Engineer: How does a nanobody grip a largely helical surface where acids and arginines crowd around a tryptophan? The site belongs to a NarL/FixJ family DNA-binding response regulator from Actinoplanes.

Target sequence: MTRVLICAVHTLTRLGLRVVVDGCPGAALAGEAADGQRALGLVRSLRPDVLIVDEAPPEVDGVELSWRTRDDPVAPAVLLLLDHGDQRVAEGLRAGVLGMLNKDCEPSELGAAVLAVIAGRRFVSTRPGGRAAPGVPLALARLTPRELEVLALLAGGLSNEEISAQLLVSRPTVKYHVSHLLQKLDVRDRLQAAVFAYQHGITGPTG

Starting nanobody: DVQLQASGGGSVQAGGSLRLSCVASQNLDDFEAIGWYRQVPGSQRERVALIHKENYLPAGSVEGRFTISRDNAKNSIYLQMNNLKPEDSAVYYCRAYDDTLYWGQGTQVTVSS

Predicted starting complex, target first:
């Protein structure tokens, strides 16, 4: 039974999250908080498996909550609810946030995100309704089919070793593809490539 | 009781730099986290940069432009703000946390275009 802690300032937000968590098979609400300071205390006392948090609780925001708890002996997997666009995605990933969703997502998408996060996998959907951006960026058109496969897998949270095993290629070959896709996307590191993938609907393996 | 004294605010042209200082009344190692927040009137305080243990966490909006540092011997933290933009205009607060939140008084930063 996965134990879920909810942190959100607004009562209606917490009510909606309760409903979604109650609808997730194998998950149960362990507690809730209206601010980040109380949430931090509850993480440490309740030891939840998952923390769902609004990105901007007062005084201790959701990114800080993830940052401060990620090195605890039994750290929760963090799912962050975003108010605006994708500006927080790279910041959240650096802080150890595993899932990020726009608040305007469908309840079924939140349920899917909770399940992905329980499995230790990244889930990022920053556009309203989880829809991919219109059109195909020129940078994506420059990727080879293999580079696209590698990009999708790294966006799903797989290490180079895991990508190597799944694609049946050597680890140096995966490193080469990662290096080349970073160059073609004009991003500075692996985290930024994952952000790019999420912004454009490239969300790793679904099956 | 913990006291935090922030200073170094002022007015600067866009593209300029400022350095904020915050002196704590006790050893910085007594805090779980310490750093800088800012507030534009009518908005919530937002995180600018924190130090937690040996790591720091800048806000995405200031990454690459602002650098937080500390001097444990002086019980002080600093915020070096480079390439300032008008949207950086705000009251800047020093905050410390050790199960209780402690706020310093604000110091005004004004960036003119």
């Amino acid at each position: 039974m996965t134990r879920v802690l909810i942190c959100a300032v607004h009562t209606l937000t917490r009510l909606g999250l309760r409903v979604v968590v109650d609808g997730c098979p194998g998950a149960a609400l362990a507690g809730e908080a209206a601010d980040g300071q109380r949430a931090l205390g509850l993480v440490r006392s309740l030891r939840p498996d998952v923390l769902i948090v609004d990105e901007a609780p007062p005084e201790v925001d959701g990114v800080e909550l993830s940052w401060r708890t990620r090195d605890d002996p039994v750290a929760p997997a963090v799912l962050l609810l975003l108010d605006h666009g994708d500006q927080r995605v790279a910041e959240g990933l650096r802080a150890g946030v595993l899932g990020m969703l726009n608040k305007d997502c469908e309840p079924s998408e939140l349920g899917a995100a909770v399940l992905a996060v329980i499995a230790g996998r990244r889930f990022v959907s920053t556009r309203p309704g989880g829809r991919a951006a219109p059109g195909v960026p020129l940078a994506l058109a420059r990727l080879t089919p293999r580079e696209l496969e590698v990009l999708a897998l790294l966006a799903g949270g797989l290490s180079n070793e895991e990508i190597s095993a799944q694609l049946l290629v050597s680890r140096p070959t995966v490193k080469y593809h990662v290096s080349h896709l970073l160059q073609k996307l004009d991003v500075r590191d692996r985290l930024q490539a994952a952000v790019f993938a999420y912004q454009h609907g490239i969300t790793g393996p679904t099956g | 009781d913990v006291q935090l004294q922030a200073s170094g605010g002022g007015s600067v042209q866009a593209g300029g730099s400022l350095r904020l200082s915050c002196v704590a009344s006790q050893n910085l190692d007594d805090f779980e986290a310490i750093g800088w927040y800012r507030q534009v009137p009518g908005s919530q305080r937002e995180r600018v940069a924190l130090i937690h243990k040996e790591n720091y966490l800048p806000a995405g909006s200031v990454e690459g432009r602002f650098t937080i540092s500390r001097d444990n011997a002086k019980n002080s933290i600093y915020l070096q703000m480079n390439n300032l933009k008008p949207e950086d205009s705000a009251v800047y607060y020093c905050r410390a946390y050790d199960d209780t939140l402690y706020w310093g008084q604000g110091t005004q930063v004004t960036v003119s275009s």

Analyst: It has to pair charges while covering the nonpolar patches. Every structure and outcome here is computed, and no binder has been made or tested. Numbering runs sequentially along each chain, without an antibody scheme.

Engineer: Take N to D at binder position 55, in CDR2, where the asparagine rests against the target's W67.

Analyst: This variant scores above the starting design and becomes the parent, the best design so far. D55 hydrogen-bonds to W67 and forms a salt bridge with the target's R70, so the added charge probably helps.

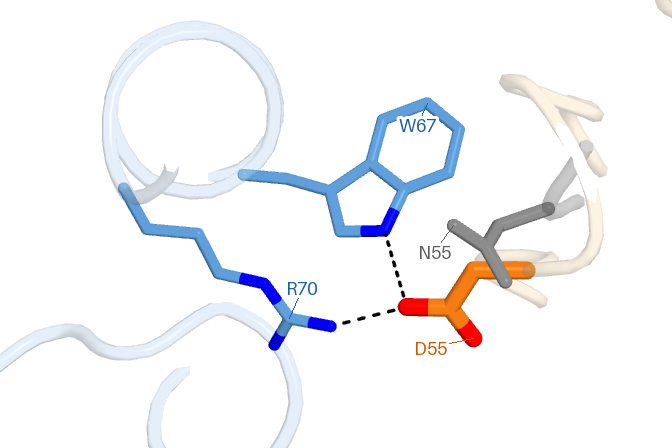
N to D at position 55, with the old side chain gray, the new one orange, and target W67 and R70 blue. Only one of the repeated predictions is pictured each time, with dashes for its possible hydrogen bonds; only those that persist from model to model count as bonds in the text.

Engineer: And Y to T at position 56? That tyrosine only grazes target W67.

Analyst: The substitution is predicted to strengthen binding and is kept. Threonine makes equally little contact, so the interface doesn't explain the gain.

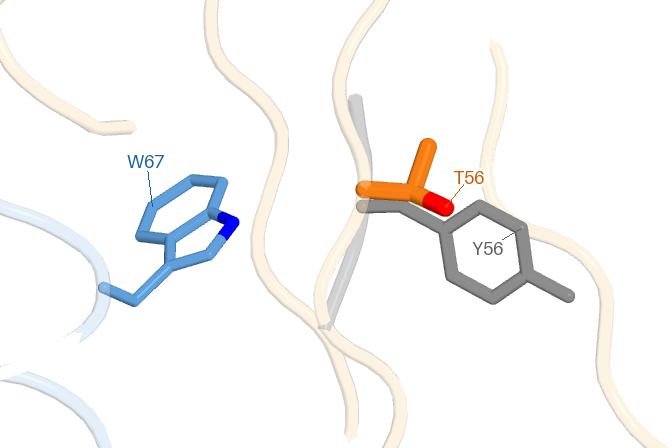
Y to T at position 56, near target W67.

Engineer: What about T back to Y at position 56, with L to G at position 57? The threonine skims target W67, while the leucine lies against V63 and W67.

Analyst: The pair scores far below the parent, with no reliable binding pose. An earlier design differs only in having L57, which implicates glycine. It likely uncovers the hydrophobic patch and loosens the loop.

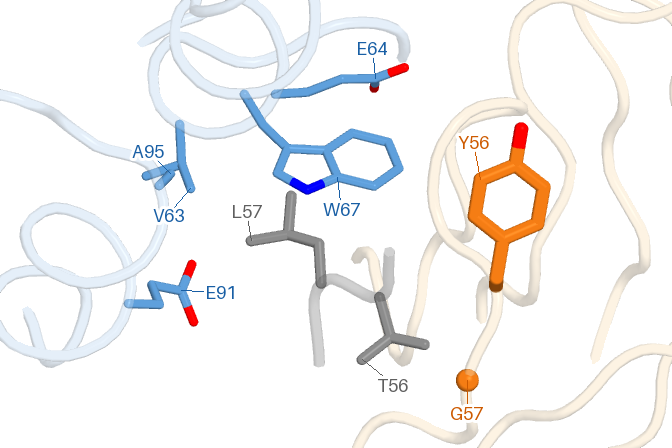
L to G at position 57 and T to Y at position 56, overlaid on the earlier pose with target V63, E64, W67, E91 and A95.

Engineer: CDR2's H52 also leans on target W67. How does H to R at position 52 fare?

Analyst: It is predicted to weaken binding greatly, and the parent stays. The placement is too uncertain to read contacts from, but a long cation may be a poor substitute for a compact ring here.

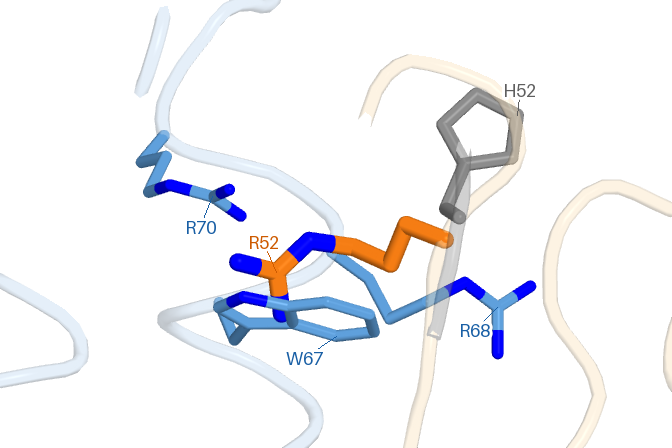
H to R at position 52, overlaid on the earlier pose with target W67, R68 and R70.

Engineer: Consider L to I at position 50 with I to L at position 51. L50 contacts target E64 and W67, and I51 just brushes W67.

Analyst: That scores far below the parent and is dropped. The contacts are essentially unchanged and don't account for it. Altered branching might disturb the strand, but neither substitution can be singled out.

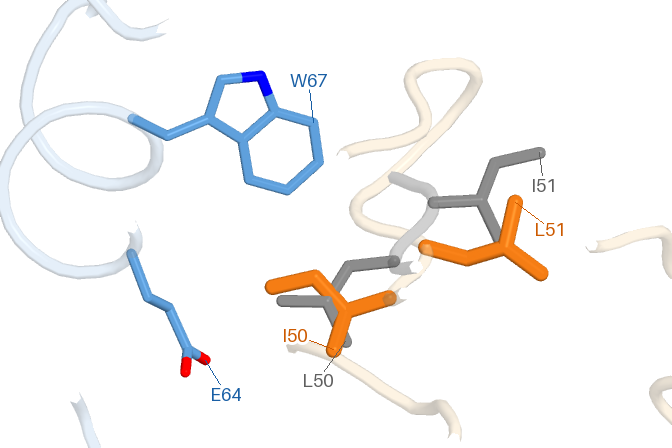
L to I at position 50 and I to L at position 51, beside target E64 and W67.

Engineer: In CDR1, A33 sits against target R68. What does A to V at position 33 do?

Analyst: Predicted binding strengthens, making this the new parent. Valine reaches W67 as well as R68, plausibly filling space between them. Elsewhere, binder E63 gains a salt bridge to target R188, and binder Y97 loses touch with target V60.

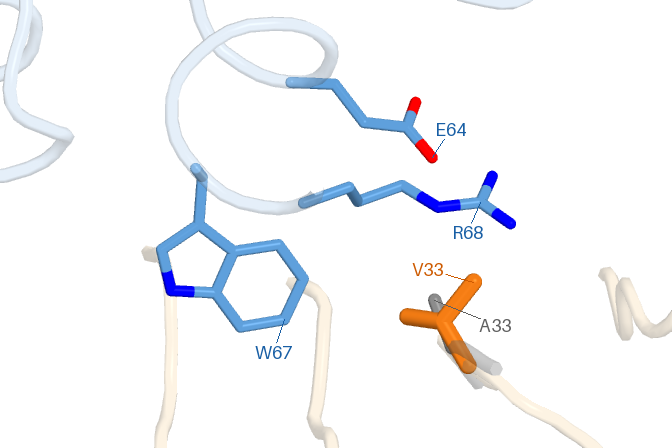
A to V at position 33, with target E64, W67 and R68.

Engineer: With that valine present, what of H to R at position 52, again replacing the ring against target W67?

Analyst: It scores far below this parent too and is discarded. The pose shifts: R52 touches W67 and pairs with target D71, but lies near the positive R70, and the bridge to R188 disappears. Repulsion and displacement may outweigh the new ion pair.

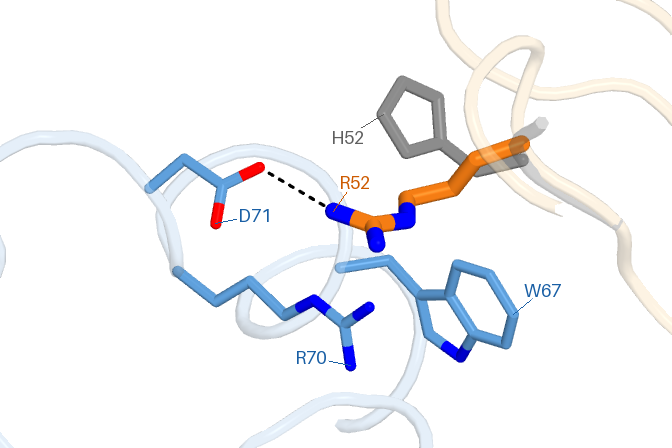
H to R at position 52, with the old binder overlaid on the new pose beside target W67, R70 and D71.

Engineer: In CDR3, take Y to E at position 97 with L to Y at position 101. Y97 covers target Q37, L40 and R68, and L101 meets Q37 and E59.

Analyst: Together they are predicted to weaken binding, so the parent stands. E97 bridges to R68 but approaches the target's negative E64. Y101 touches target Q37 and V60, and binder V33 loses W67. Charge repulsion could contribute, though either substitution may be responsible.

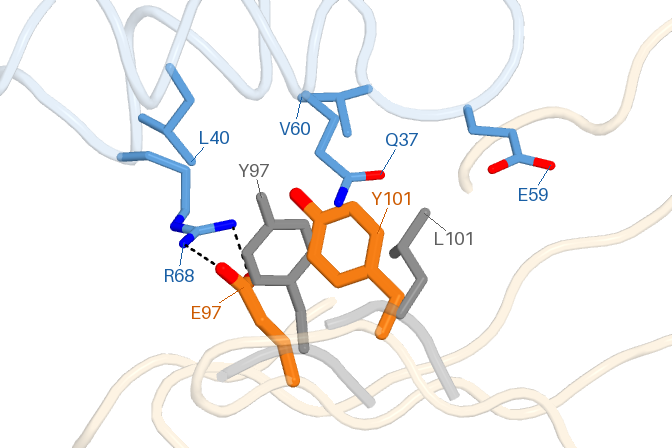
Y to E at position 97 and L to Y at position 101, with target Q37, L40, E59, V60 and R68.

Engineer: How about L to R at position 57 with L to F at position 101? L57 rests on target V63, E64 and W67, and L101 on Q37 and E59.

Analyst: The variant falls far below the parent and yields no dependable pose. Putting a charge on the hydrophobic patch is a plausible cause, but phenylalanine's effect can't be separated from it.

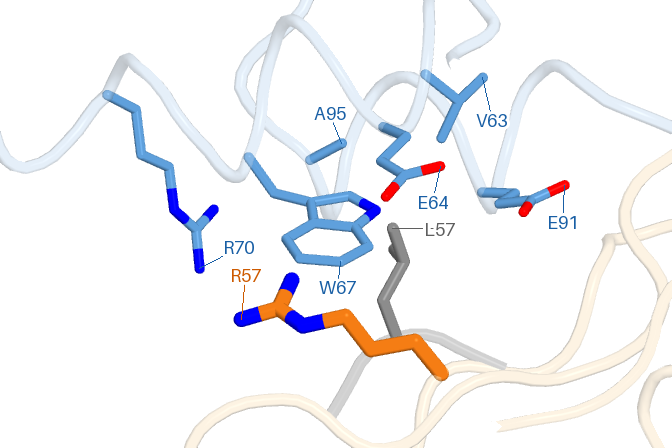
L to R at position 57, with target V63, E64, W67, R70, E91 and A95.

Engineer: Suppose we have Y to S at position 97 and D to S at position 99. The tyrosine spans target Q37, L40 and R68, while the aspartate hardly reaches Q37.

Analyst: This scores above the parent, and both serines carry forward. S97 hydrogen-bonds to R68, and S99 makes a backbone hydrogen bond to Q37. Binder Y37 settles against target E59, although the R188 bridge is lost. Small neutral residues may let CDR3 seat better, but the credit belongs to the pair.

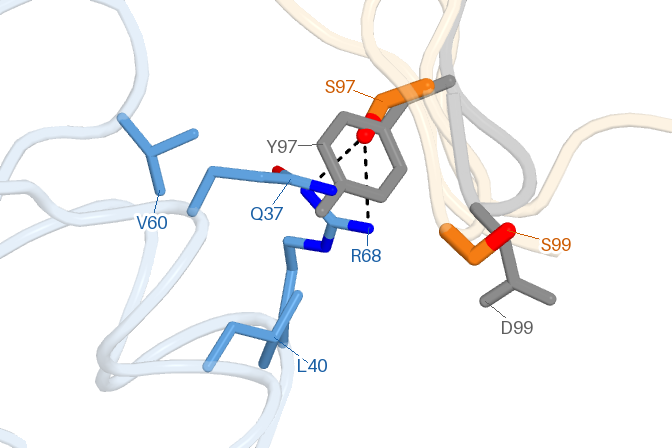
Y to S at position 97 and D to S at position 99, with target Q37, L40, V60 and R68.

Engineer: What happens with P to Y at position 58, where CDR2's proline makes only glancing contact with target E91?

Analyst: It scores level with the parent, which is retained. Tyrosine is just as peripheral, probably explaining the indifference, though binder Y37 no longer lies against target E59.

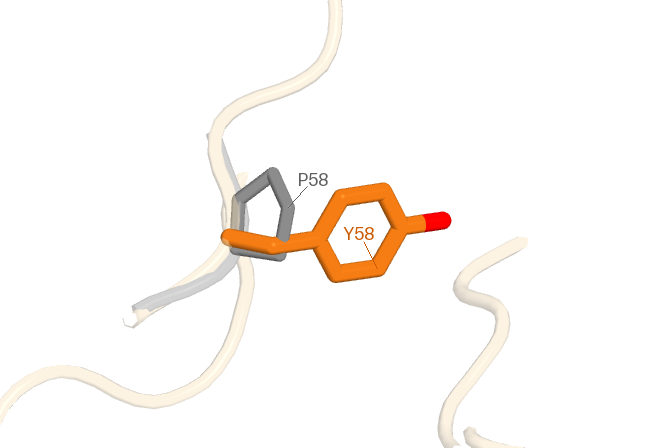
P to Y at position 58, with no target residue near enough to draw.

Engineer: And T to E at position 100? This CDR3 threonine scarcely meets target Q37.

Analyst: Predicted binding is about unchanged, so threonine stays. Glutamate also only grazes Q37, and its charge presumably faces solvent.

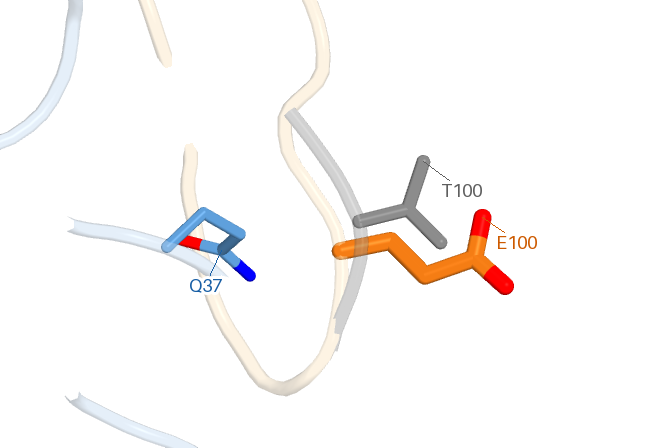
T to E at position 100, near target Q37.

Engineer: Binder R95, in CDR3, hydrogen-bonds to the target's E59 backbone and bridges to E64, but sits near the like-charged R68. What about R to Q at position 95?

Analyst: Binding is predicted to weaken, and arginine remains. Glutamine merely brushes R68, giving up both bonds. Binder Q44 gains contact with target P58, but the binder's E32 loses its bridge to R68, S99 its bond to Q37, and L101 its contact with E59. Arginine's bonds seem worth the nearby repulsion.

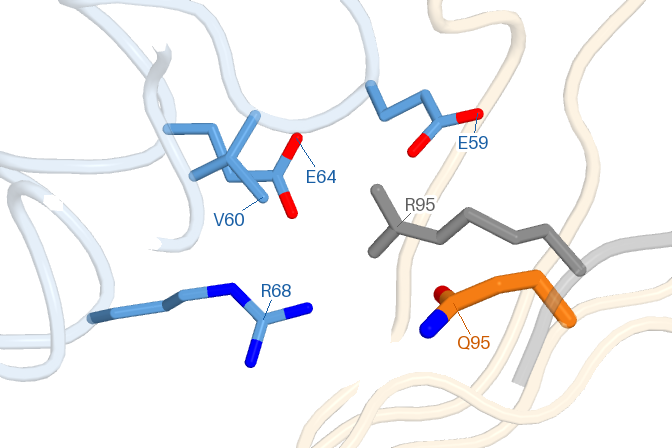
R to Q at position 95, with target E59, V60, E64 and R68.

Engineer: And R to N at position 95, replacing that same partner of target E59 and E64?

Analyst: Asparagine also scores below the parent and isn't kept. It hardly touches R68, and the changes at binder Q44, E32 and S99 recur, while binder R47 leaves target V63. Both amides likely lack the necessary reach and charge.

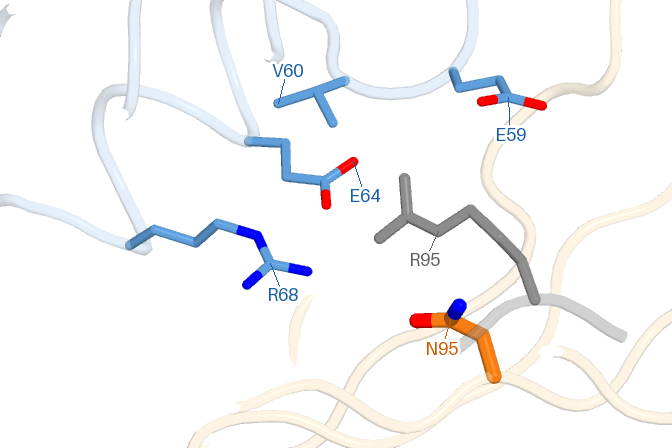
R to N at position 95, with target E59, V60, E64 and R68.

Engineer: What does I to P at position 51 do, given the isoleucine's marginal contact with target W67?

Analyst: It is predicted to weaken binding severely, leaving no trustworthy pose and the parent unchanged. Proline may distort the strand holding binder L50 and H52.

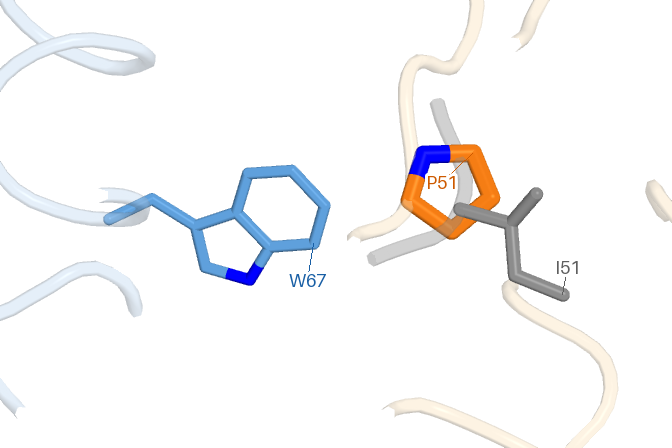
I to P at position 51, overlaid on the earlier pose with target W67.

Engineer: Which design comes out best overall?

Analyst: The one carrying V33, D55, T56, S97 and S99. It scores far above the start, with a confidently predicted interface.

Final sequence: DVQLQASGGGSVQAGGSLRLSCVASQNLDDFEVIGWYRQVPGSQRERVALIHKEDTLPAGSVEGRFTISRDNAKNSIYLQMNNLKPEDSAVYYCRASDSTLYWGQGTQVTVSS

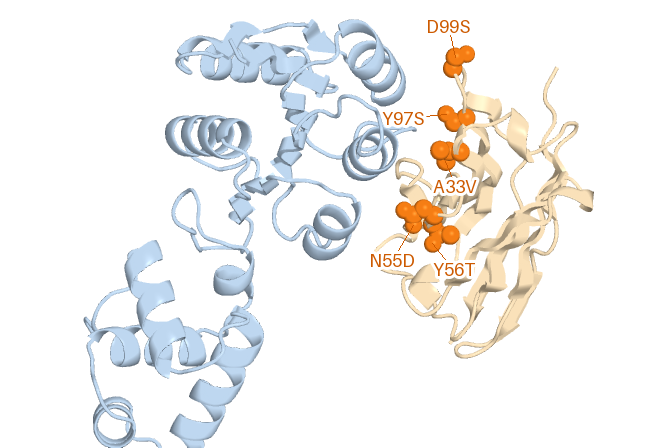
The final complex, with the target pale blue, the binder pale orange, and side chains that differ from the start as orange spheres.

Engineer: So what does this target want from a binder?

Analyst: The predictions favor surrounding target W67 with the binder's V33, L50, H52 and L57, with an acid at 55 facing R70. They favor arginine at 95 for the target's E59 backbone and E64, threonine at 56, and serines together at 97 and 99, near R68 and Q37.

Other modelled contacts were never varied: binder E32 with target R44 and R68, binder Y37 with target E59 and E64, binder R47 with target D61 and E91, and binder E63 with target R94.

Positions 58 and 100 appear tolerant. The predictions disfavor arginine at 52, glycine at 57, proline at 51, neutral amides at 95, and swapping the residues at 50 and 51. Arginine at 57, glutamate at 97 and aromatics at 101 are suspect, though each appears only alongside another substitution.